An arginine on one helix, set among glutamates and hydrophobic side chains, is the most distinctive residue of this site on Geobacillus 3-hydroxybutyryl-CoA dehydrogenase. The binder is an antibody Fv. All structures and binding effects described here are computed, and none has been measured.

Target sequence: MAETIAVIGAGVMGSGIAQTAAMAGKTVHFYDVSETALQNGLASVEKSLRRFVKAGQLSEQEAEAALGRIRPATGSARRSFCASSLKPGI

Starting design: VH: QVQLQQSGAELARPGASVKLSCKATGYIFIMYYMQWVKQRPGQGMEWIGAIFPLSDETRYTQKFKGKATLTADKSSSTAFMQLRSLASEDSAVYYCARGGRIFSPYQAGYWGQGTTLTVSS VL: QAVVTQESALTTSPGETVTLTCRSSTGAVTDGHGVNWVQEKPDHLFTGLIGGTSNRFPGVPARFSGSLIGDKAALTITGAQTEDEAIYFCALVFNDELVFGGGTKLTVL

Numbering runs sequentially along each chain, without an antibody numbering scheme. Every substitution is in the heavy chain, and no light-chain residue figures in the starting interface. Each design is built on and compared with the working design, the best so far.

Problem. Heavy-chain Arg101, in CDR-H3, lies against target Glu64 and Gly68, and its backbone hydrogen-bonds to Glu64. What is the predicted binding verdict on Arg101→Tyr?

Solution. Unfavorable: much weaker binding. No reliable pose emerges. A rigid ring may be hard to fit so close to the target helix.

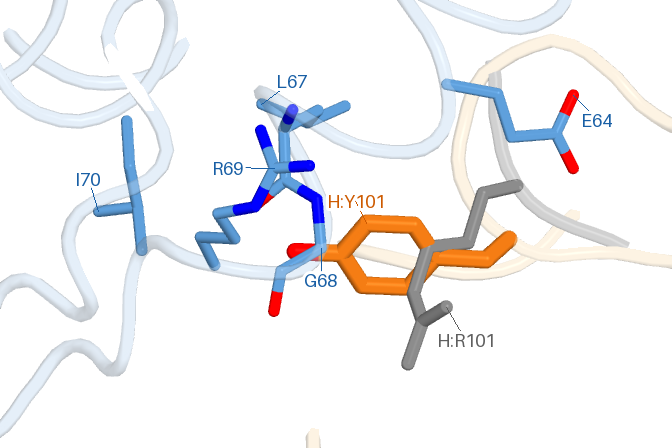
Arg101→Tyr is overlaid on the earlier pose near target Glu64 and Gly68, with the old side chain gray, the new one orange and target residues blue. In every panel, a dashed line is a polar contact in that particular model; a bond that most other predictions lack is treated as absent in the text.

Problem. Heavy-chain Ile30, in CDR-H1, touches target Gln39, while Phe52, in CDR-H2, rests on target Glu46. Does predicted binding survive Ile30→Tyr with Phe52→Val intact?

Solution. No, it weakens, and the binder's placement becomes uncertain. Added bulk at 30 or lost surface at 52 could be responsible.

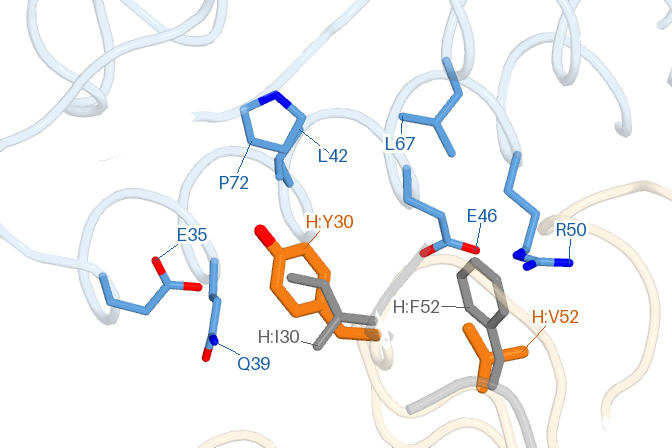
Ile30→Tyr and Phe52→Val are shown with target Gln39, Leu42 and Glu46.

Problem. Heavy-chain Gly100, in CDR-H3, only grazes target Glu64. A quick check on Gly100→Tyr: predicted gain, loss, or wash?

Solution. A large loss, with no dependable pose. The contacts do not explain it, though the loop may need glycine's small size or backbone freedom.

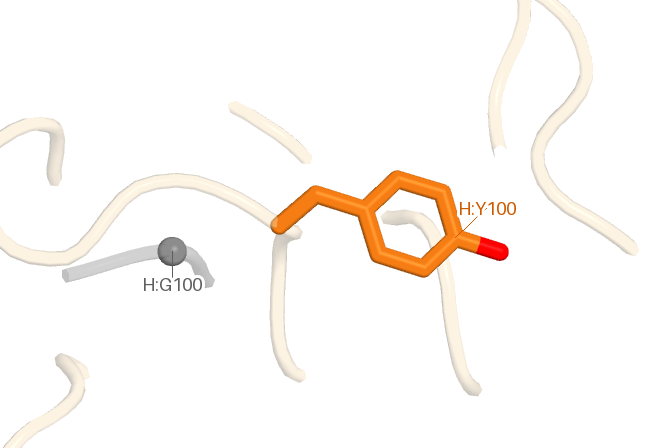
Gly100→Tyr is shown with no target residue near enough to draw.

Problem. Heavy-chain Phe52 lays its ring against target Glu46. How does the Phe52→Ile design compare with the working design in predicted affinity?

Solution. It falls far short and has no convincing pose. Hydrophobicity alone seems insufficient: a flat ring probably covers the carbon stem of the glutamate better than a branched chain does.

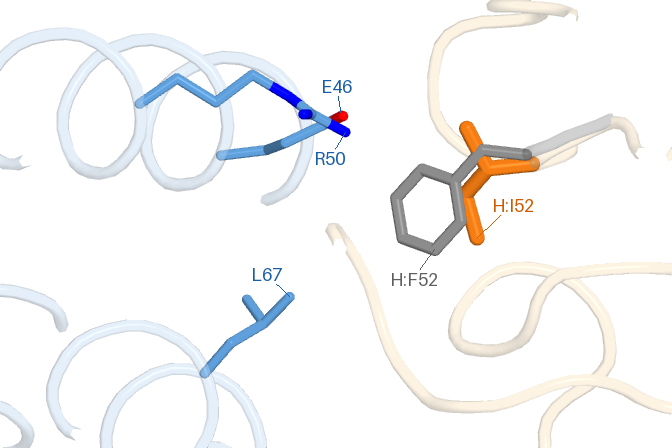
Phe52→Ile is overlaid on the earlier pose beside target Glu46, Arg50 and Leu67.

Problem. Heavy-chain Ile102, in CDR-H3, sits among target Glu46, Arg50, Glu64 and Leu67, its backbone hydrogen-bonded to Arg50. Which direction does predicted affinity move with Ile102→Tyr plus Phe52→Val, next to target Glu46?

Solution. Sharply downward, and the pose is unresolved. Tyrosine may crowd this central spot, but the missing ring at 52 could also account for the loss.

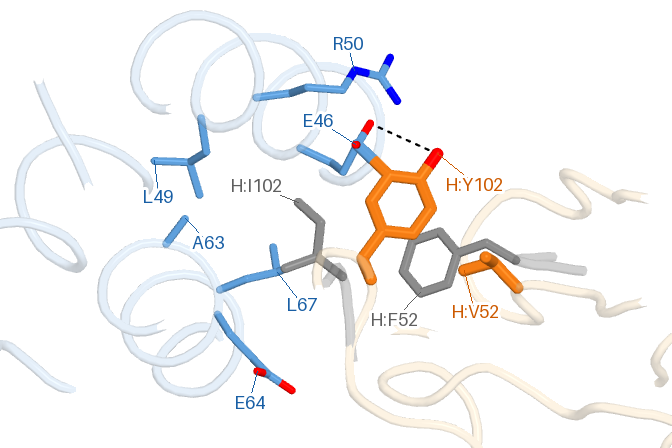
Ile102→Tyr and Phe52→Val are shown with target Glu46, Arg50, Glu64 and Leu67.

Problem. Heavy-chain Met31, in CDR-H1, contacts target Leu67, and Glu57, in CDR-H2, forms a salt bridge with target Arg50. Which direction does modelled binding move with Met31→Asp and Glu57→Asp?

Solution. Downward, without a trustworthy pose. One aspartate would put charge against a leucine, and the other may be too short to reach the arginine. Either could matter.

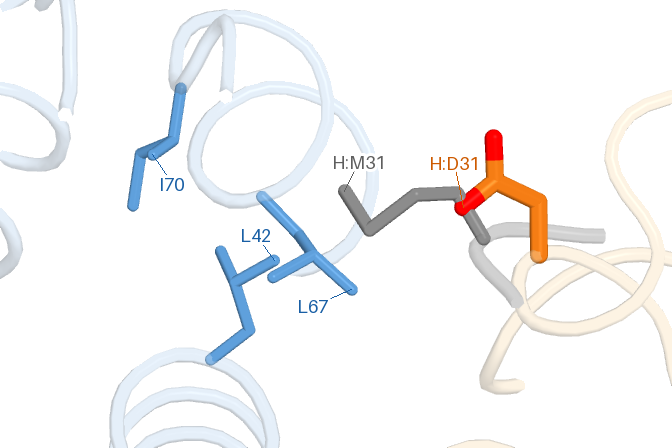
Met31→Asp is shown with target Leu42, Leu67 and Ile70.

Problem. Heavy-chain Phe52 covers target Glu46, and Glu57 pairs with target Arg50. What is the computed verdict on Phe52→Asn with Glu57→Gln?

Solution. Unfavorable: weaker binding, with the placement in doubt. Glutamine keeps glutamate's length but drops its charge. Since the ring at 52 goes too, the salt bridge's own worth remains unknown.

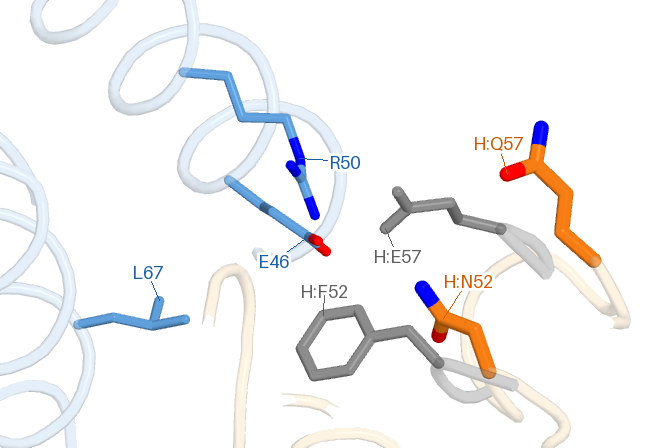
Phe52→Asn and Glu57→Gln are shown with target Glu46, Arg50 and Leu67.

Problem. Heavy-chain Ser55, in CDR-H2, hydrogen-bonds to target Glu46. Does predicted binding come through Ser55→Asp intact?

Solution. No, it weakens greatly, and no clear pose remains. A carboxylate replaces a hydrogen-bond donor and probably repels the glutamate.

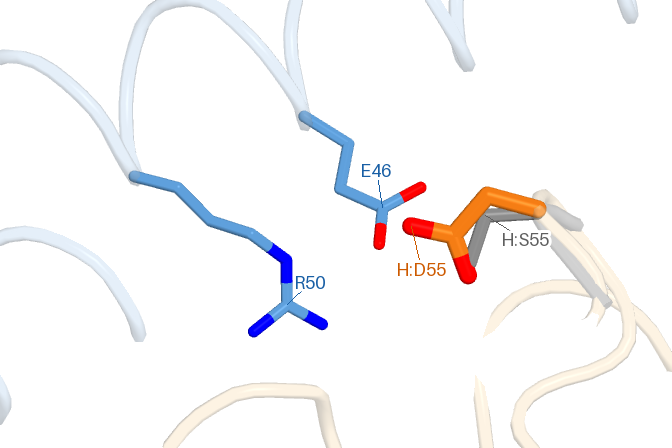
Ser55→Asp is overlaid on the earlier pose near target Glu46 and Arg50.

Problem. Consider the same contact between heavy-chain Ser55 and target Glu46. Is Ser55→Asn a predicted gain, loss, or wash?

Solution. A loss, though milder than with aspartate, and again the pose is unsettled. Asparagine is neutral and can donate a hydrogen bond, so size or geometry seems to count alongside charge.

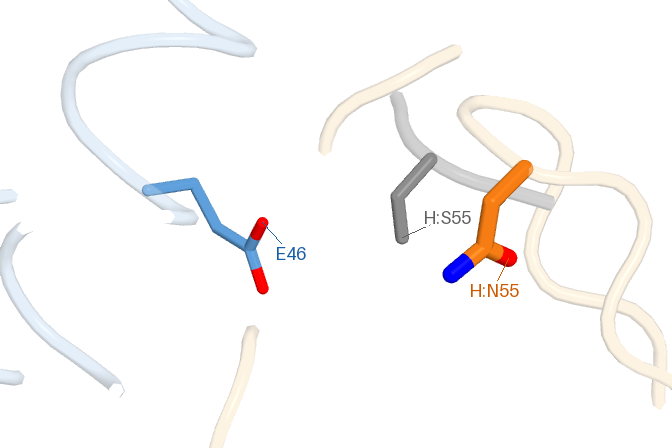
Ser55→Asn is shown beside target Glu46.

Problem. Heavy-chain Leu54, in CDR-H2, nestles against target Leu42, Ala43 and Glu46. How does the expected affinity of the Leu54→Tyr design compare with that of the working design?

Solution. It falls far short, and the binder cannot be placed with confidence. This shallow patch of helix probably suits a compact aliphatic group better than a long ring.

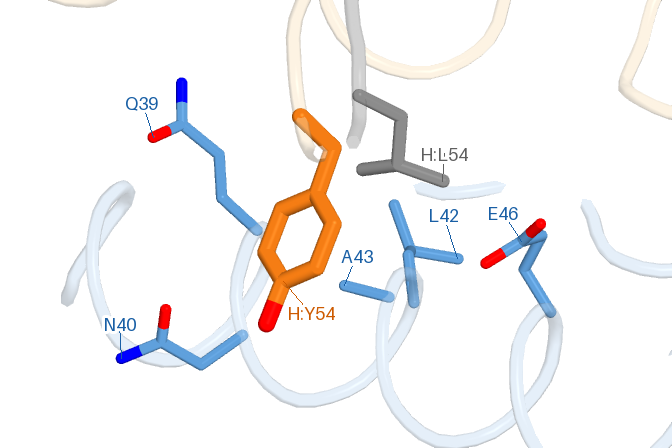
Leu54→Tyr is shown with target Gln39, Leu42, Ala43 and Glu46.

Problem. Heavy-chain Met31 touches target Leu67, and Ile102 contacts target Glu46, Arg50, Glu64 and Leu67. Which way does predicted affinity move with Met31→Tyr and Ile102→Leu?

Solution. Upward, and this becomes the working design. Tyr31 spreads across target Leu67, Gly68 and Ile70 and hydrogen-bonds to the Ile70 backbone. Leu102 keeps isoleucine's contacts and adds target Ala63. Heavy-chain Ile30 leaves target Gln39, and heavy-chain Phe103 leaves Ala63. The broader packing plausibly outweighs those losses, though the credit cannot be divided between the substitutions.

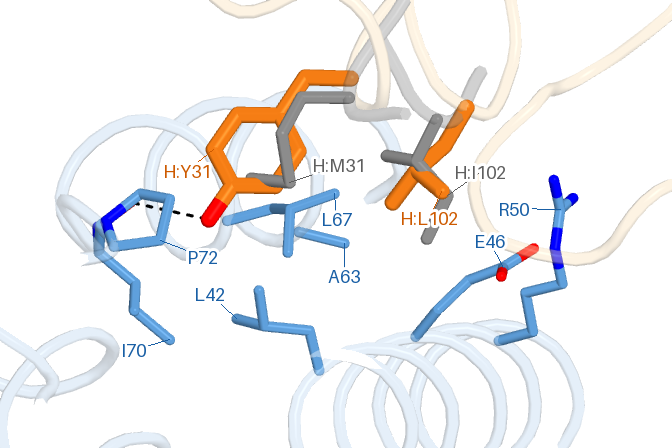
Met31→Tyr and Ile102→Leu are shown with target Arg50, Ala63, Leu67 and Ile70.

Problem. Heavy-chain Leu54 lies on the helix bearing target Leu42. Heavy-chain Phe103, in CDR-H3, contacts target Arg50, Val53, Glu60 and Glu64, with a backbone hydrogen bond to the last. Which way does computed binding move with Leu54→Tyr and Phe103→His?

Solution. Steeply downward, leaving no credible pose. Tyr54 has already been costly alone, so this says little about the smaller, more polar histidine.

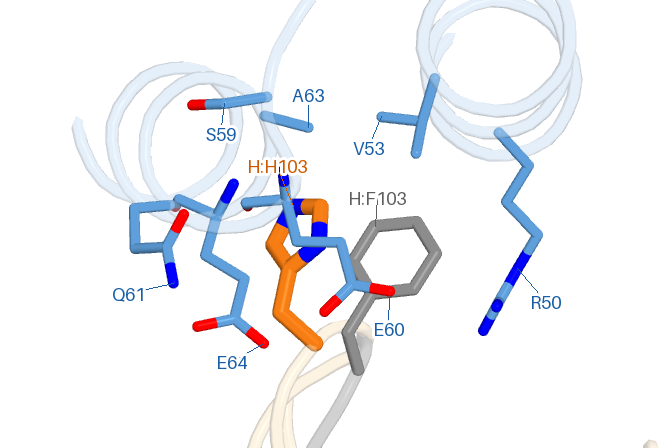
Phe103→His is overlaid on the earlier pose among target Arg50, Val53, Glu60 and Glu64.

Problem. Heavy-chain Ser55 hydrogen-bonds to target Glu46, while Leu102 touches target Glu46, Arg50, Ala63, Glu64 and Leu67. What is the predicted verdict on Ser55→Glu with Leu102→Ile?

Solution. Unfavorable: much weaker binding, in a different pose. Glu55 makes a salt bridge with target Arg50, but Ile102 retains only Glu46 and Arg50 and loses its backbone hydrogen bond. Repulsion between Glu55 and target Glu46 may drive the shift, although neither substitution is isolated. A new salt bridge need not make a better interface.

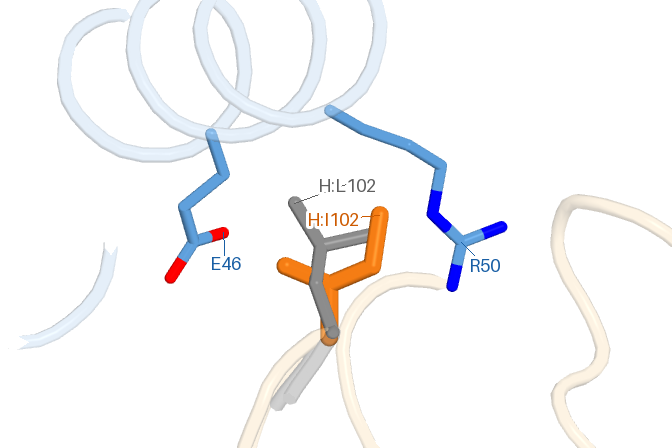
Leu102→Ile is shown near target Glu46 and Arg50, with the old binder overlaid on the new pose.

Problem. In the working design, heavy-chain Arg101 leans on target Glu64 and hydrogen-bonds to its backbone. Does modelled binding survive Arg101→Gly intact?

Solution. Yes, and it improves, so Gly101 is carried forward. The glycine hardly meets Glu64, but heavy-chain Tyr31 now reaches target Pro72 and heavy-chain Phe103 regains target Ala63. This comes despite heavy-chain Leu102 losing Glu64 and heavy-chain Arg59 approaching the like-charged target Arg50. Removing bulk may let the loops settle better, consistent with tyrosine's poor showing here.

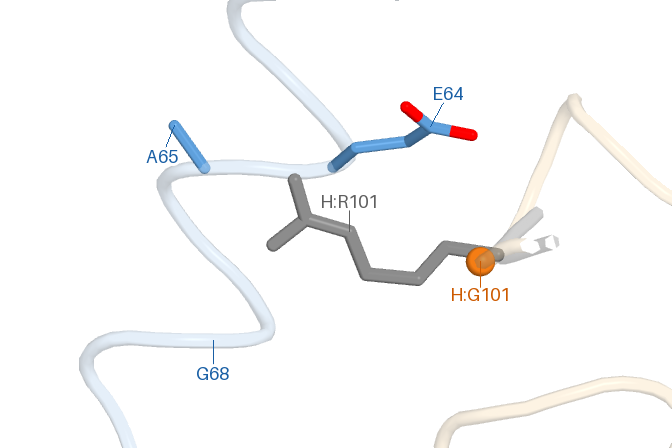
Arg101→Gly is shown with target Glu64, Ala65 and Gly68.

Problem. Heavy-chain Tyr31 covers target Leu67, Gly68, Ile70 and Pro72 and hydrogen-bonds to the Ile70 backbone. A quick check on Tyr31→Ser: predicted gain, loss, or wash?

Solution. A large loss. Serine holds no lasting contact, and target Arg50 loses its hydrogen bonds to heavy-chain Tyr33 and Leu102. New contacts from heavy-chain Ile28 to target Arg71 and heavy-chain Phe52 to target Leu67 do not compensate. The tyrosine appears to steady the wider interface, which a hydroxyl without the ring's reach cannot do.

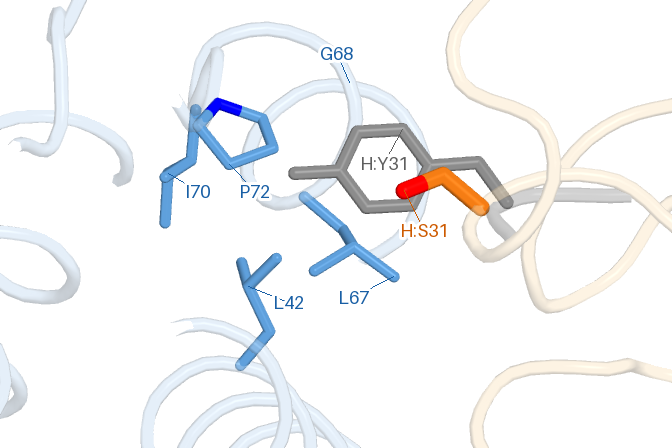
Tyr31→Ser is shown with target Leu67, Gly68, Ile70 and Pro72.

Problem. Heavy-chain Ile28, in CDR-H1, rests on target Pro72, and Gly101 just brushes target Glu64. How does a design with Ile28→Leu and Gly101→Gln compare with the working design in predicted affinity?

Solution. It falls far short. Gln101 packs against Glu64, but Leu28 only skims target Gly68, Ile70 and Arg71. Heavy-chain Tyr31 stops packing against target Ile70 and Pro72, and heavy-chain Phe103 loses target Ala63. Either renewed bulk at 101 or the altered branching at 28 could displace these neighbors.

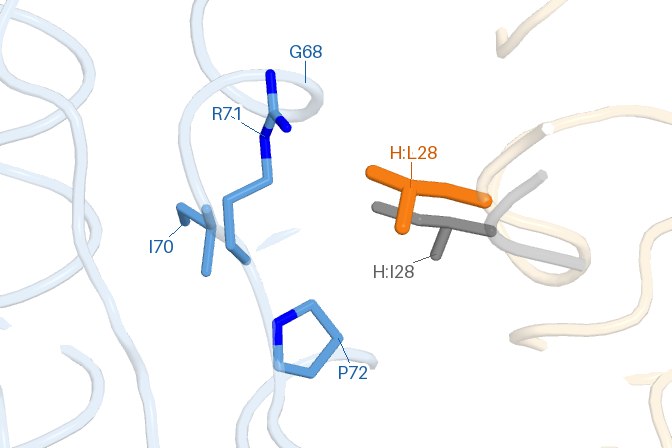
Ile28→Leu is shown with target Gly68, Ile70, Arg71 and Pro72.

Problem. Heavy-chain Leu54 now touches target Leu42 and Ala43, and Phe103 contacts target Arg50, Val53, Glu60, Ala63 and Glu64. Which direction does expected affinity move with Leu54→Ile and Phe103→Tyr?

Solution. Upward, and both are kept. Ile54 spans target Leu42, Glu46 and Leu67. Tyr103 packs against target Arg50, Val53 and Glu60 and retains the backbone hydrogen bond to Glu64. Heavy-chain Ser55 loses its bond to Glu46, while heavy-chain Arg59 moves clear of Arg50. Bridging the two target leucines and easing that repulsion may both help, but neither substitution can be credited alone.

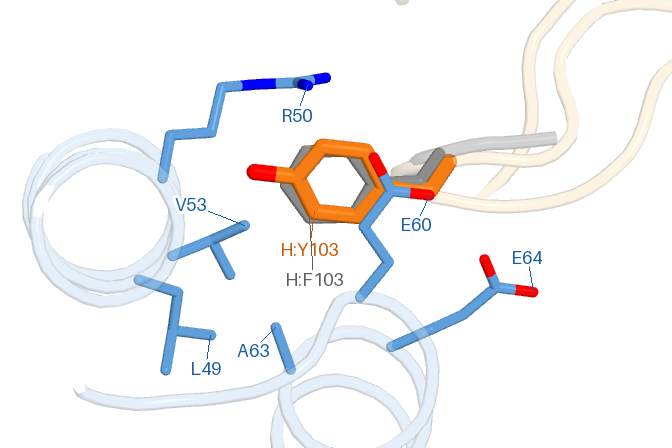
Phe103→Tyr is shown with target Arg50, Val53, Glu60 and Glu64.

The best design overall carries heavy-chain Met31→Tyr, Leu54→Ile, Arg101→Gly, Ile102→Leu and Phe103→Tyr. It is predicted to bind far better than the starting design, and its modelled interface is confident.

Final design: VH: QVQLQQSGAELARPGASVKLSCKATGYIFIYYYMQWVKQRPGQGMEWIGAIFPISDETRYTQKFKGKATLTADKSSSTAFMQLRSLASEDSAVYYCARGGGLYSPYQAGYWGQGTTLTVSS VL: QAVVTQESALTTSPGETVTLTCRSSTGAVTDGHGVNWVQEKPDHLFTGLIGGTSNRFPGVPARFSGSLIGDKAALTITGAQTEDEAIYFCALVFNDELVFGGGTKLTVL

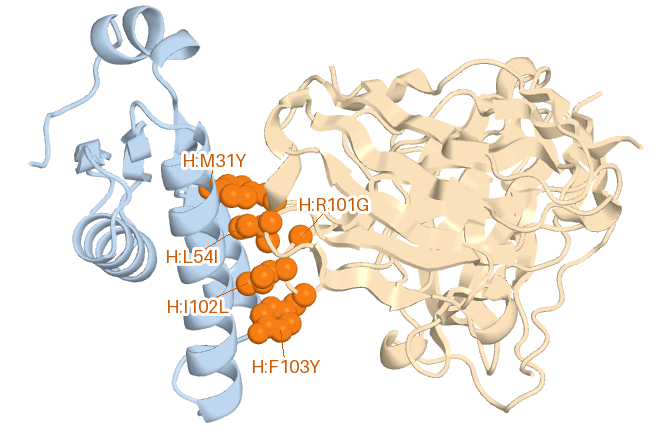
The final complex shows the target in pale blue, the binder in pale orange and the substituted side chains as orange spheres.

The predictions favor a binder that surrounds target Arg50, using a hydrogen bond from heavy-chain Tyr33, a salt bridge from Glu57, the backbone of Leu102 and an aromatic ring at 103. The heavy-chain 103 backbone and Ser104 hydrogen-bond to target Glu64. Beside this polar center, the best-supported choices are heavy-chain Tyr31 across target Leu67 to Pro72, heavy-chain Phe52 over target Glu46, and glycines at heavy-chain 100 and 101. Branched aliphatic side chains suit heavy-chain 28, 54 and 102, though the evidence for isoleucine at 28 and 54 and leucine at 102 comes from paired substitutions.

On the heavy chain, the predictions argue against tyrosine at 54, 100 or 101, a small polar residue at 31, and removal of the ring at 52. They also favor leaving serine at 55 and, above all, keeping acidic side chains out of that position next to target Glu46.